# Redesigning a minibinder for a Burkholderiaceae protein

The target is an aminoacyl-tRNA synthetase class I anticodon-binding domain-containing protein from Burkholderiaceae.

Target sequence: MRDKAKFAEDVRNHVCNVLLSEGMIDLAFDAKLTCDEVLDTLQPLLTRNTPFRAQTLLHSALADPRRTLDVLDSTLSTLKQLPQWHASALQDAVTQAAALHEIAAPNAHVICKCWMLFGPSPLNVYSCMQALGRDSVCRRCEAVLESFRSNLMVS

Starting binder: MRRRRRRRTRRERRRRRRRIRIFLRVVEEEAEILYDKYGDEDGIEEAIKEIIKKAFEEIKKEEQ

Computed backbone of the complex, before any changes:
């Protein structure tokens, strides 16, 4: 059951978490995007479904299904236990989780964009993770990881 | 000898504050109104998109 006040609070929280985190509004306007381009750029943050597209991009980014699983698994474990949920801590956590599997920081950022934003984006992925919150980010990572495991079990 | 970076930073902070103020006003005005239109299980995403579109249009008008 959803009432009007709860609906309005959920809308406010999603807008504030997604759009008012550090610099995100300015990024959209300084790039002189149209309204449609802004909505397209933000669409990955608004969707609730784990897309098949994230799995496909991760296969391309790592070229190694076993290593992909290991990176996602370590990333999820690290994010679940992270004491502070802000952009700099998230960046360090993702970088360290990838380093466990010999993935350098530039590639760690690319991998994170694949499962968070479904590819290249002008957005700062760690600001996006901060805005979405631990539960939403971890659920997204879990869903991508489960998709990977299902594909590897079939092959 | 004053640093030009400090004046640009202050101008950027005022512009950012104005954009945030406009955005928050649109959110406050529209969130309950959109309940009648989007109050079902999947309607929050559509309500958010409509608010984003309206807020960015208003910011663009203000900054012309």
């Amino acid at each position: 059951m959803r009432d009007k006040a709860k609906f309005a609070e959920d809308v406010r929280n999603h807008v504030c978490n997604v759009l008012l985190s550090e610099g995100m509004i300015d990024l959209a306007f300084d790039a002189k995007l149209t309204c449609d381009e802004v909505l397209d750029t933000l669409q990955p943050l608004l969707t609730r479904n784990t897309p098949f597209r994230a799995q496909t991009l991760l296969h391309s980014a790592l070229a190694d299904p076993r290593r992909t699983l290991d990176v996602l698994d370590s990333t999820l474990s690290t994010l679940k236990q992270l004491p502070q949920w802000h952009a700099s801590a998230l960046q360090d956590a993702v970088t360290q989780a990838a380093a466990l599997h010999e993935i350098a920081a530039p590639n760690a950022h690319v991998i994170c964009k694949c499962w968070m934003l479904f590819g290249p984006s002008p957005l700062n992925v760690y600001s996006c993770m901060q805005a979405l919150g631990r539960d939403s980010v971890c659920r997204r990572c879990e869903a991508v990881l489960e998709s990977f495991r299902s594909n590897l079990m079939v092959s | 000898m004053r640093r030009r970076r400090r004046r640009r930073t202050r101008r950027e902070r005022r512009r950012r504050r104005r954009r945030i103020r406009i955005f928050l006003r649109v959110v406050e005005e529209e969130a309950e109104i959109l309940y009648d239109k989007y109050g079902d299980e999947d309607g929050i995403e559509e309500a958010i998109k409509e608010i984003i579109k309206k807020a960015f249009e208003e910011i663009k008008k203000e900054e012309q």

Every structure and every effect on binding described here is a computer prediction, not a measurement.

## Trial 1: What do F23E and E32A do?

The binder's F23 rests against the target's L19, L20 and I25, while E32 meets the target's K4.

Result: Predicted binding is reduced, and the variant has no reliable placement on the target. A charged glutamate probably suits that greasy patch poorly, though E32A may contribute.

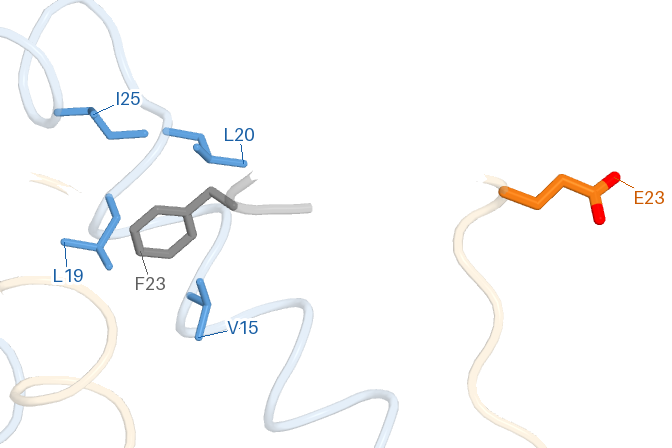
F23E, overlaid on the earlier pose near the target's L19, L20 and I25, with the old side chain gray, the new one orange and target residues blue. Dashes in these pictures mark polar contacts in a single prediction; the text goes by what most predictions agree on, which may be fewer bonds.

## Trial 2: How do K49S and I51W fare?

K49 lies against the target's L39 and L46 and hydrogen-bonds to its Q43. I51 only grazes the target's V11 and V15.

Result: The pair is predicted to weaken binding, and the pose becomes uncertain. Serine may be too short to replace lysine, or tryptophan too bulky to fit.

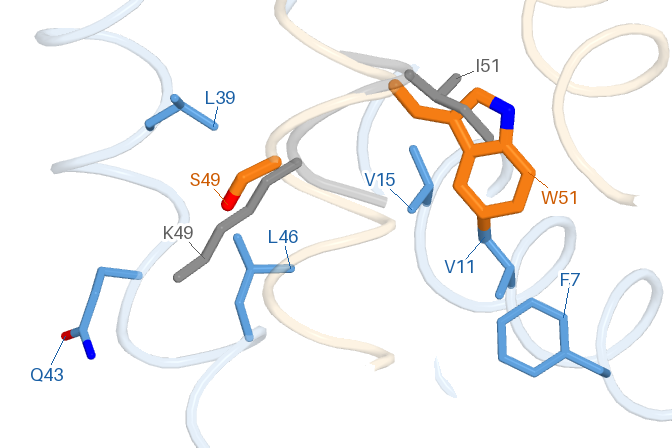
K49S and I51W with the target's V11, V15, L39, Q43 and L46.

## Trial 3: What happens with I48S and K60Y?

Both sit on the binder's third helix, I48 against the target's H14 and V15, and K60 against its F29.

Result: Predicted binding is improved, and both swaps enter the baseline. S48 makes little contact, but Y60 spreads across the target's F29, T34 and C35 and hydrogen-bonds to the backbone of L33. That wider footprint is a plausible reason, although neither swap is tested alone.

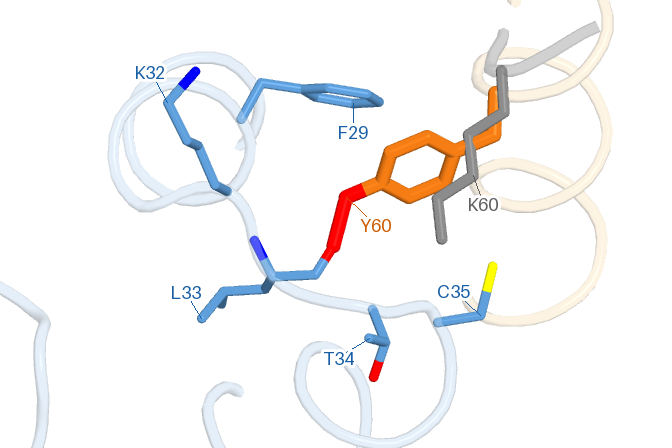
K60Y with the target's F29, L33, T34 and C35.

## Trial 4: What about A31W and F56I?

Little A31 nestles against the target's A8 and V11. F56 covers the target's I25, A28, F29 and V38.

Result: These swaps are predicted to impair binding. W31 trades the target's V11 for K4, while I56 gains C35 but loses I25 and A28. Tryptophan may crowd a close approach between helices, and isoleucine lacks the ring's breadth.

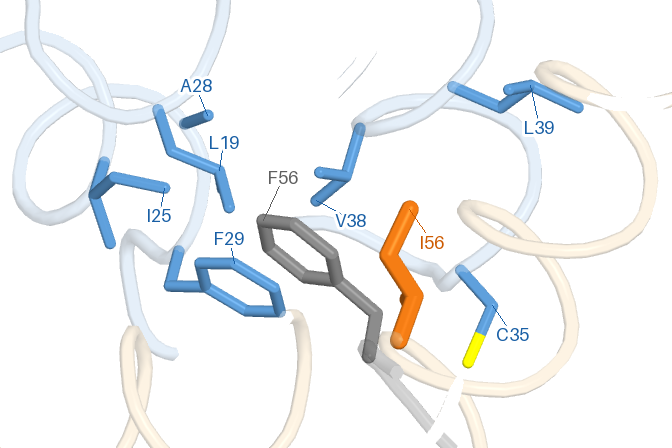
F56I with the target's I25, A28, F29, C35 and V38.

## Trial 5: Do G43A and I59V matter?

On the third helix, G43 brushes the target's F7, and I59 leans on its F29.

Result: Predicted binding is sharply reduced, with no dependable pose. One swap adds a methyl group and the other removes one, and the contacts do not explain so large an effect.

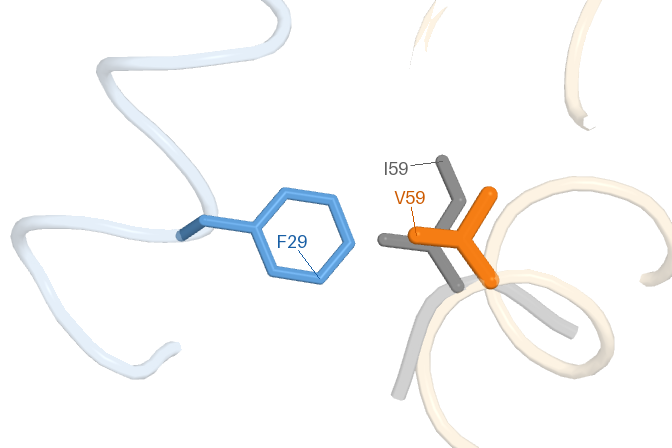
I59V beside the target's F29.

## Trial 6: What comes of I20Q, I44A and Y60F?

The binder's I20 skims the target's L20, and I44 contacts its F7, D10, V11 and H14. Y60 touches the target's F29, T34 and C35 and bonds to the L33 backbone.

Result: The trio is predicted to weaken binding, leaving the binder's position unresolved. Two hydrophobic side chains and a hydroxyl disappear together, and any of those losses could matter.

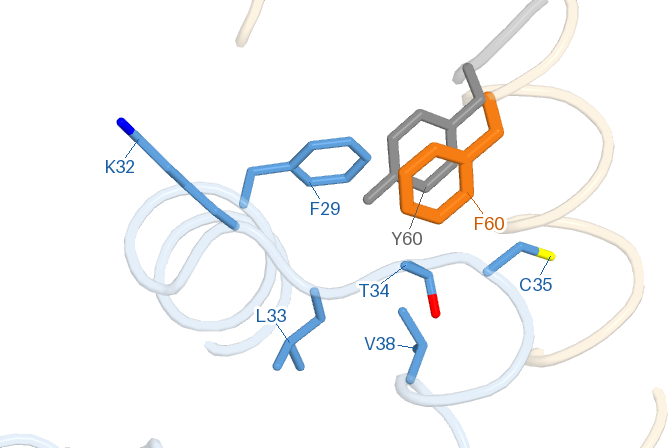
Y60F with the target's F29, L33, T34, C35 and V38.

## Trial 7: How do Y35F and I52V change things?

Y35 lies over the target's D3, K4 and F7 and hydrogen-bonds to the R2 backbone. I52 touches the target's L19 and L46.

Result: This pair is predicted to strengthen binding and joins the baseline. F35 keeps the ring contacts without the hydrogen bond, suggesting that the hydroxyl is dispensable. V52 keeps the target's L46 and exchanges L19 for M24. The binder's R16 also gains a salt bridge to the target's E22, so the benefit may be indirect.

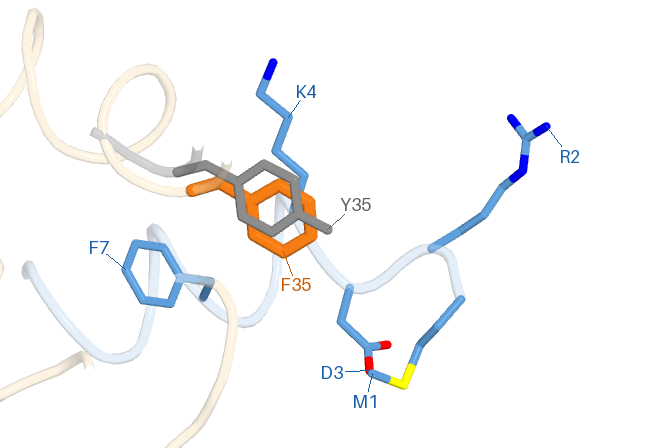
Y35F with the target's R2, D3, K4 and F7.

## Trial 8: What is the effect of E32Y and Y60E?

E32 touches the target's K4 and A8. Y60 spans the target's F29, T34, C35 and V38 and bonds to the L33 backbone.

Result: Predicted binding is essentially unchanged, and the baseline stays. E60 retains only the target's C35, while Y32 adds A5 and the binder's I20 and F23 reach the target's F29. Those gains may offset the lost ring.

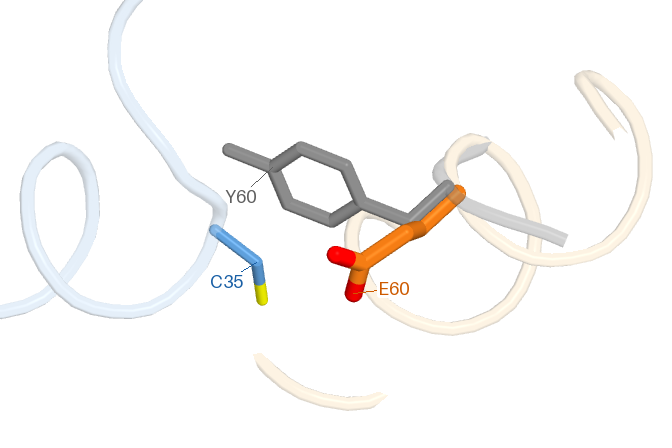
Y60E beside the target's C35, with the old binder overlaid on the new pose.

## Trial 9: Where do R8Y, F23L and I44V lead?

R8, in a binder loop, grazes the target's D26. F23 now meets the target's S21, M24 and I25, and I44 its F7, D10, V11 and H14.

Result: Predicted binding is improved, and all three swaps carry forward. L23 settles against the target's V15, L19 and L20, V44 lets go of H14, and Y8 finds no lasting partner. The binder's K49 gains a hydrogen bond to the target's T47. Smaller hydrophobic side chains may let the helices seat better.

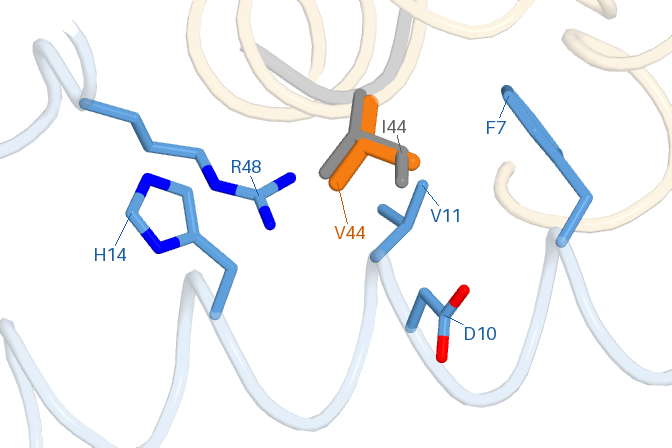
I44V with the target's F7, D10, V11 and H14.

## Trial 10: What do G43S and E57G do?

Both positions are peripheral, with G43 just reaching the target's F7 and E57 its C35.

Result: The swaps are predicted to impair binding. Both faint contacts persist, offering no explanation. Glycine at 57 may destabilize the helix, or position 43 may prefer having no side chain.

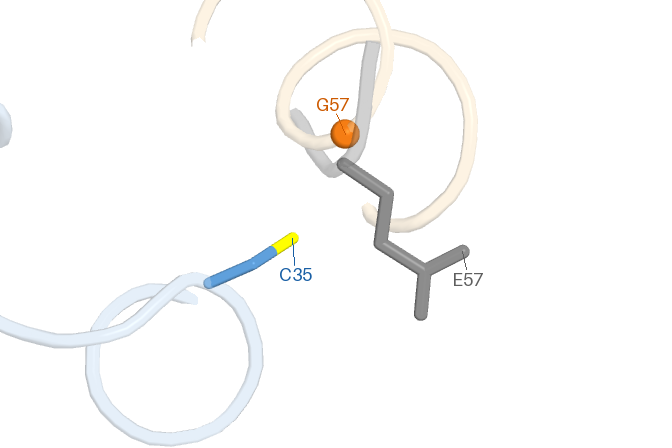
E57G beside the target's C35.

## Trial 11: How do R19F, I59Y and Y60V play out?

All three old residues touch the target's F29. R19 also meets its I25, and Y60 its T34, C35, V38 and L33 backbone.

Result: Predicted binding is greatly reduced. F19 and Y59 keep their predecessors' partners, but V60 loses steady contact. Since glutamate at 60 was tolerated alongside E32Y, crowding by two new rings around the target's F29 may share the blame.

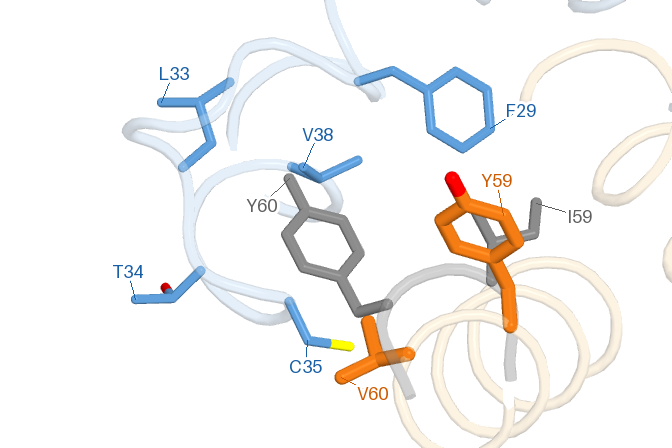
Y60V and I59Y with the target's F29, L33, T34, C35 and V38.

## Trial 12: What follows from F35L, V44R and Y60F?

F35 covers the target's M1 through K4 and F7, while V44 meets its F7, D10 and V11. Y60 holds the target's F29, T34, C35, V38 and L33 backbone.

Result: This set is predicted to weaken binding severely. L35 touches only the target's F7 and A8, and F60 loses V38 and the backbone bond. R44 hydrogen-bonds to the target's H14, but the binder's A31 leaves A8 and V11. Arginine's bulk and charge may disturb that snug region.

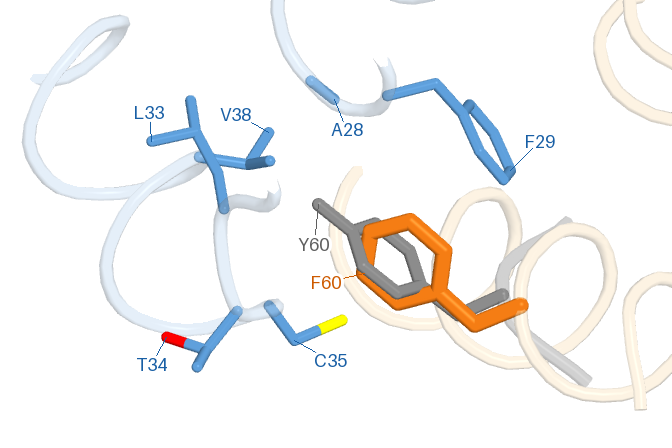
Y60F with the target's F29, L33, T34, C35 and V38.

## Trial 13: What happens with L23K and V44P?

L23 sits against the target's V15, L19 and L20, and V44 against its F7, D10 and V11.

Result: Predicted binding is heavily reduced, and no trustworthy pose emerges. Lysine brings charge to a hydrophobic patch, and proline can distort a helix, so either could be responsible.

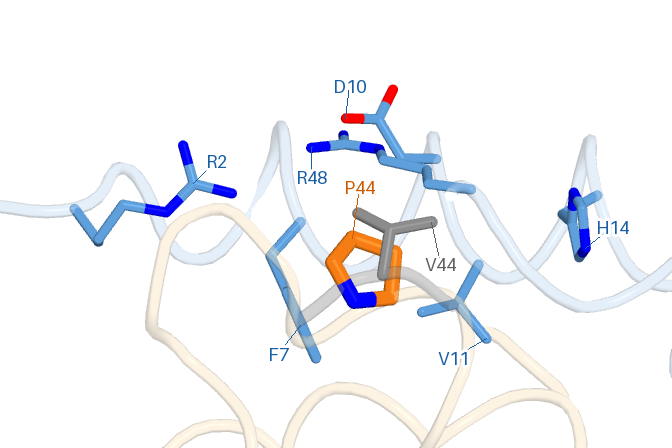
V44P with the target's F7, D10, V11 and H14.

## Trial 14: How do R16Y, F35Y and F56A fare?

R16 forms a salt bridge with the target's D26, and F35 covers its M1 through K4 and F7. F56 contacts the target's A28, F29, V38, L39 and L42.

Result: Together they are predicted to impair binding. Y16 touches the target's I25 and D26 without a salt bridge, Y35 loses M1 and R2, and A56 keeps only F29. Emptying that hydrophobic site probably costs more than new salt bridges elsewhere repay.

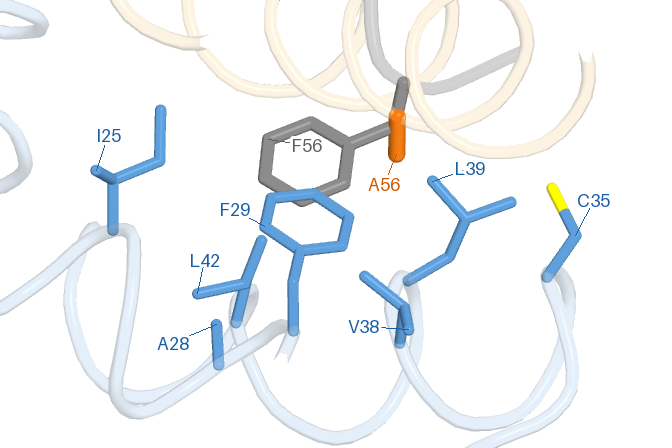
F56A with the target's A28, F29, V38, L39 and L42.

## Trial 15: What about L23M and S48D?

L23 contacts the target's V15, L19 and L20. S48 lightly brushes the target's V11, H14 and V15.

Result: Predicted binding is reduced. D48 meets the target's V15 and forms a salt bridge with its R48, but M23 and the binder's V27 both lose V15. The new charge pair may come at the expense of hydrophobic fit.

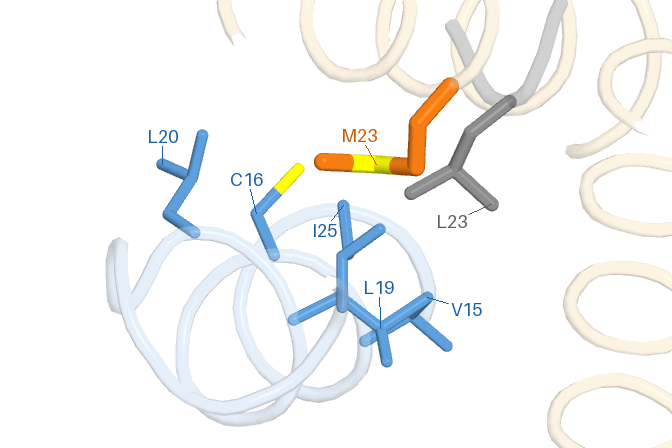
L23M with the target's V15, L19 and L20.

## Trial 16: What comes of Y38M, V44Y and S48L?

Y38 and V44 both touch the target's F7, with V44 also meeting D10 and V11. S48 sits loosely by the target's V11, H14 and V15.

Result: The combination is predicted to weaken binding. Y44 hydrogen-bonds to the target's H14 and D10 backbone, and L48 contacts V11, H14 and L46. However, M38 disengages, and the binder's L23 and A31 lose the target's V15 and V11, respectively. The extra bulk may wedge the helices apart.

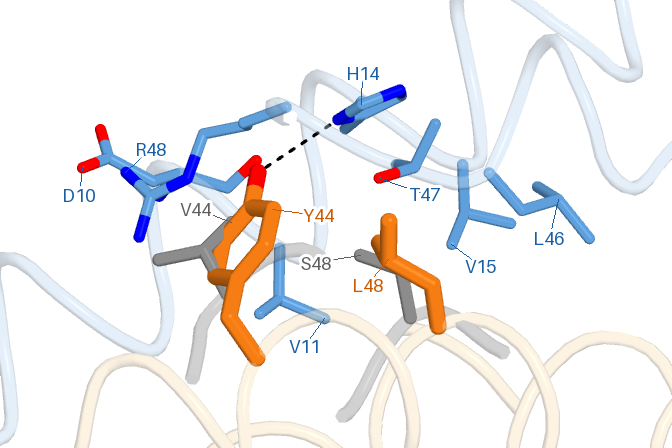
V44Y and S48L with the target's D10, V11, H14, V15 and L46.

## Trial 17: What do R16V and F56I do?

R16 pairs with the target's D26, and F56 lies among its A28, F29, V38, L39 and L42.

Result: Predicted binding is reduced. V16 loses the salt bridge, while I56 gains the target's C35 but gives up A28 and L42. Both losses plausibly matter.

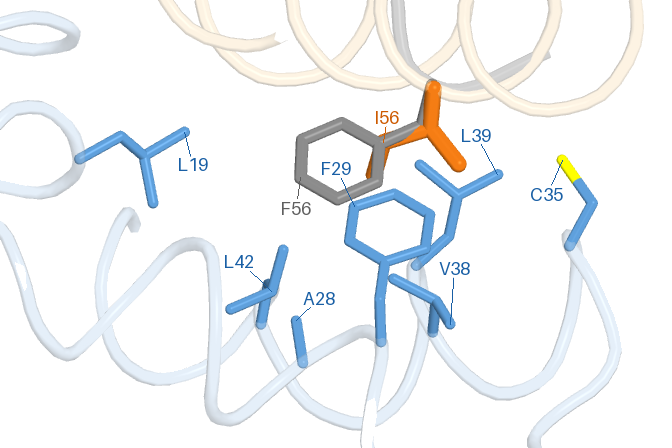
F56I with the target's A28, F29, C35, V38, L39 and L42.

## The best design

The trial 9 design comes out on top, carrying R8Y, F23L, Y35F, I44V, I48S, I52V and K60Y. Its predicted binding is much improved over the start, and its interface is modelled with confidence.

Final binder: MRRRRRRYTRRERRRRRRRIRILLRVVEEEAEILFDKYGDEDGVEEASKEIVKKAFEEIYKEEQ

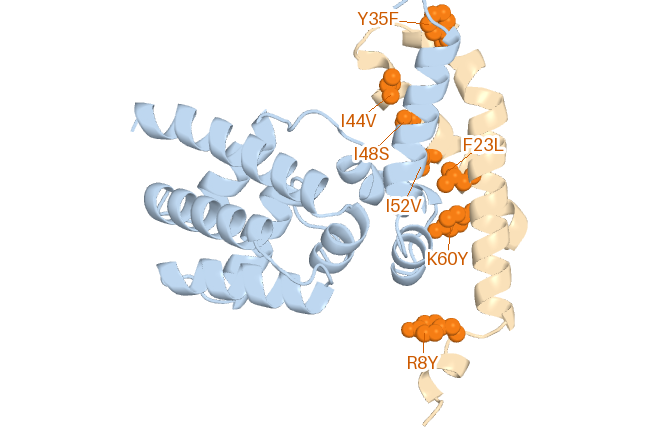
The final complex, with the target pale blue, the binder pale orange and side chains that differ from the start as orange spheres.

## What this target wants

The predictions favor a mostly hydrophobic face built from the binder's second and third helices. Because swaps always came in groups, individual preferences are inferences.

Rings suit the two ends: F35 over the target's N-terminus and F7, and F56 among its A28, F29, V38, L39 and L42. Nearby, the predictions favor I59 and a Y60 that bonds to the target's L33 backbone, though one variant does as well without that tyrosine.

The middle favors modest side chains: L23 on the target's V15, L19 and L20, A31 on A8 and V11, V44 on F7 and V11, and V52 on V15, L19 and L46. Glycine at 43 and serine at 48 fare best. Around the rim, the favored design keeps salt bridges from R16 to the target's D26 and from E28 to its R12, plus a hydrogen bond from K49 to its T47.

The predictions argue against charge at 23, bulk at 31, large side chains or proline at 44, and removing the ring at 56. New hydrogen bonds and salt bridges do not appear to make up for a poorer hydrophobic fit.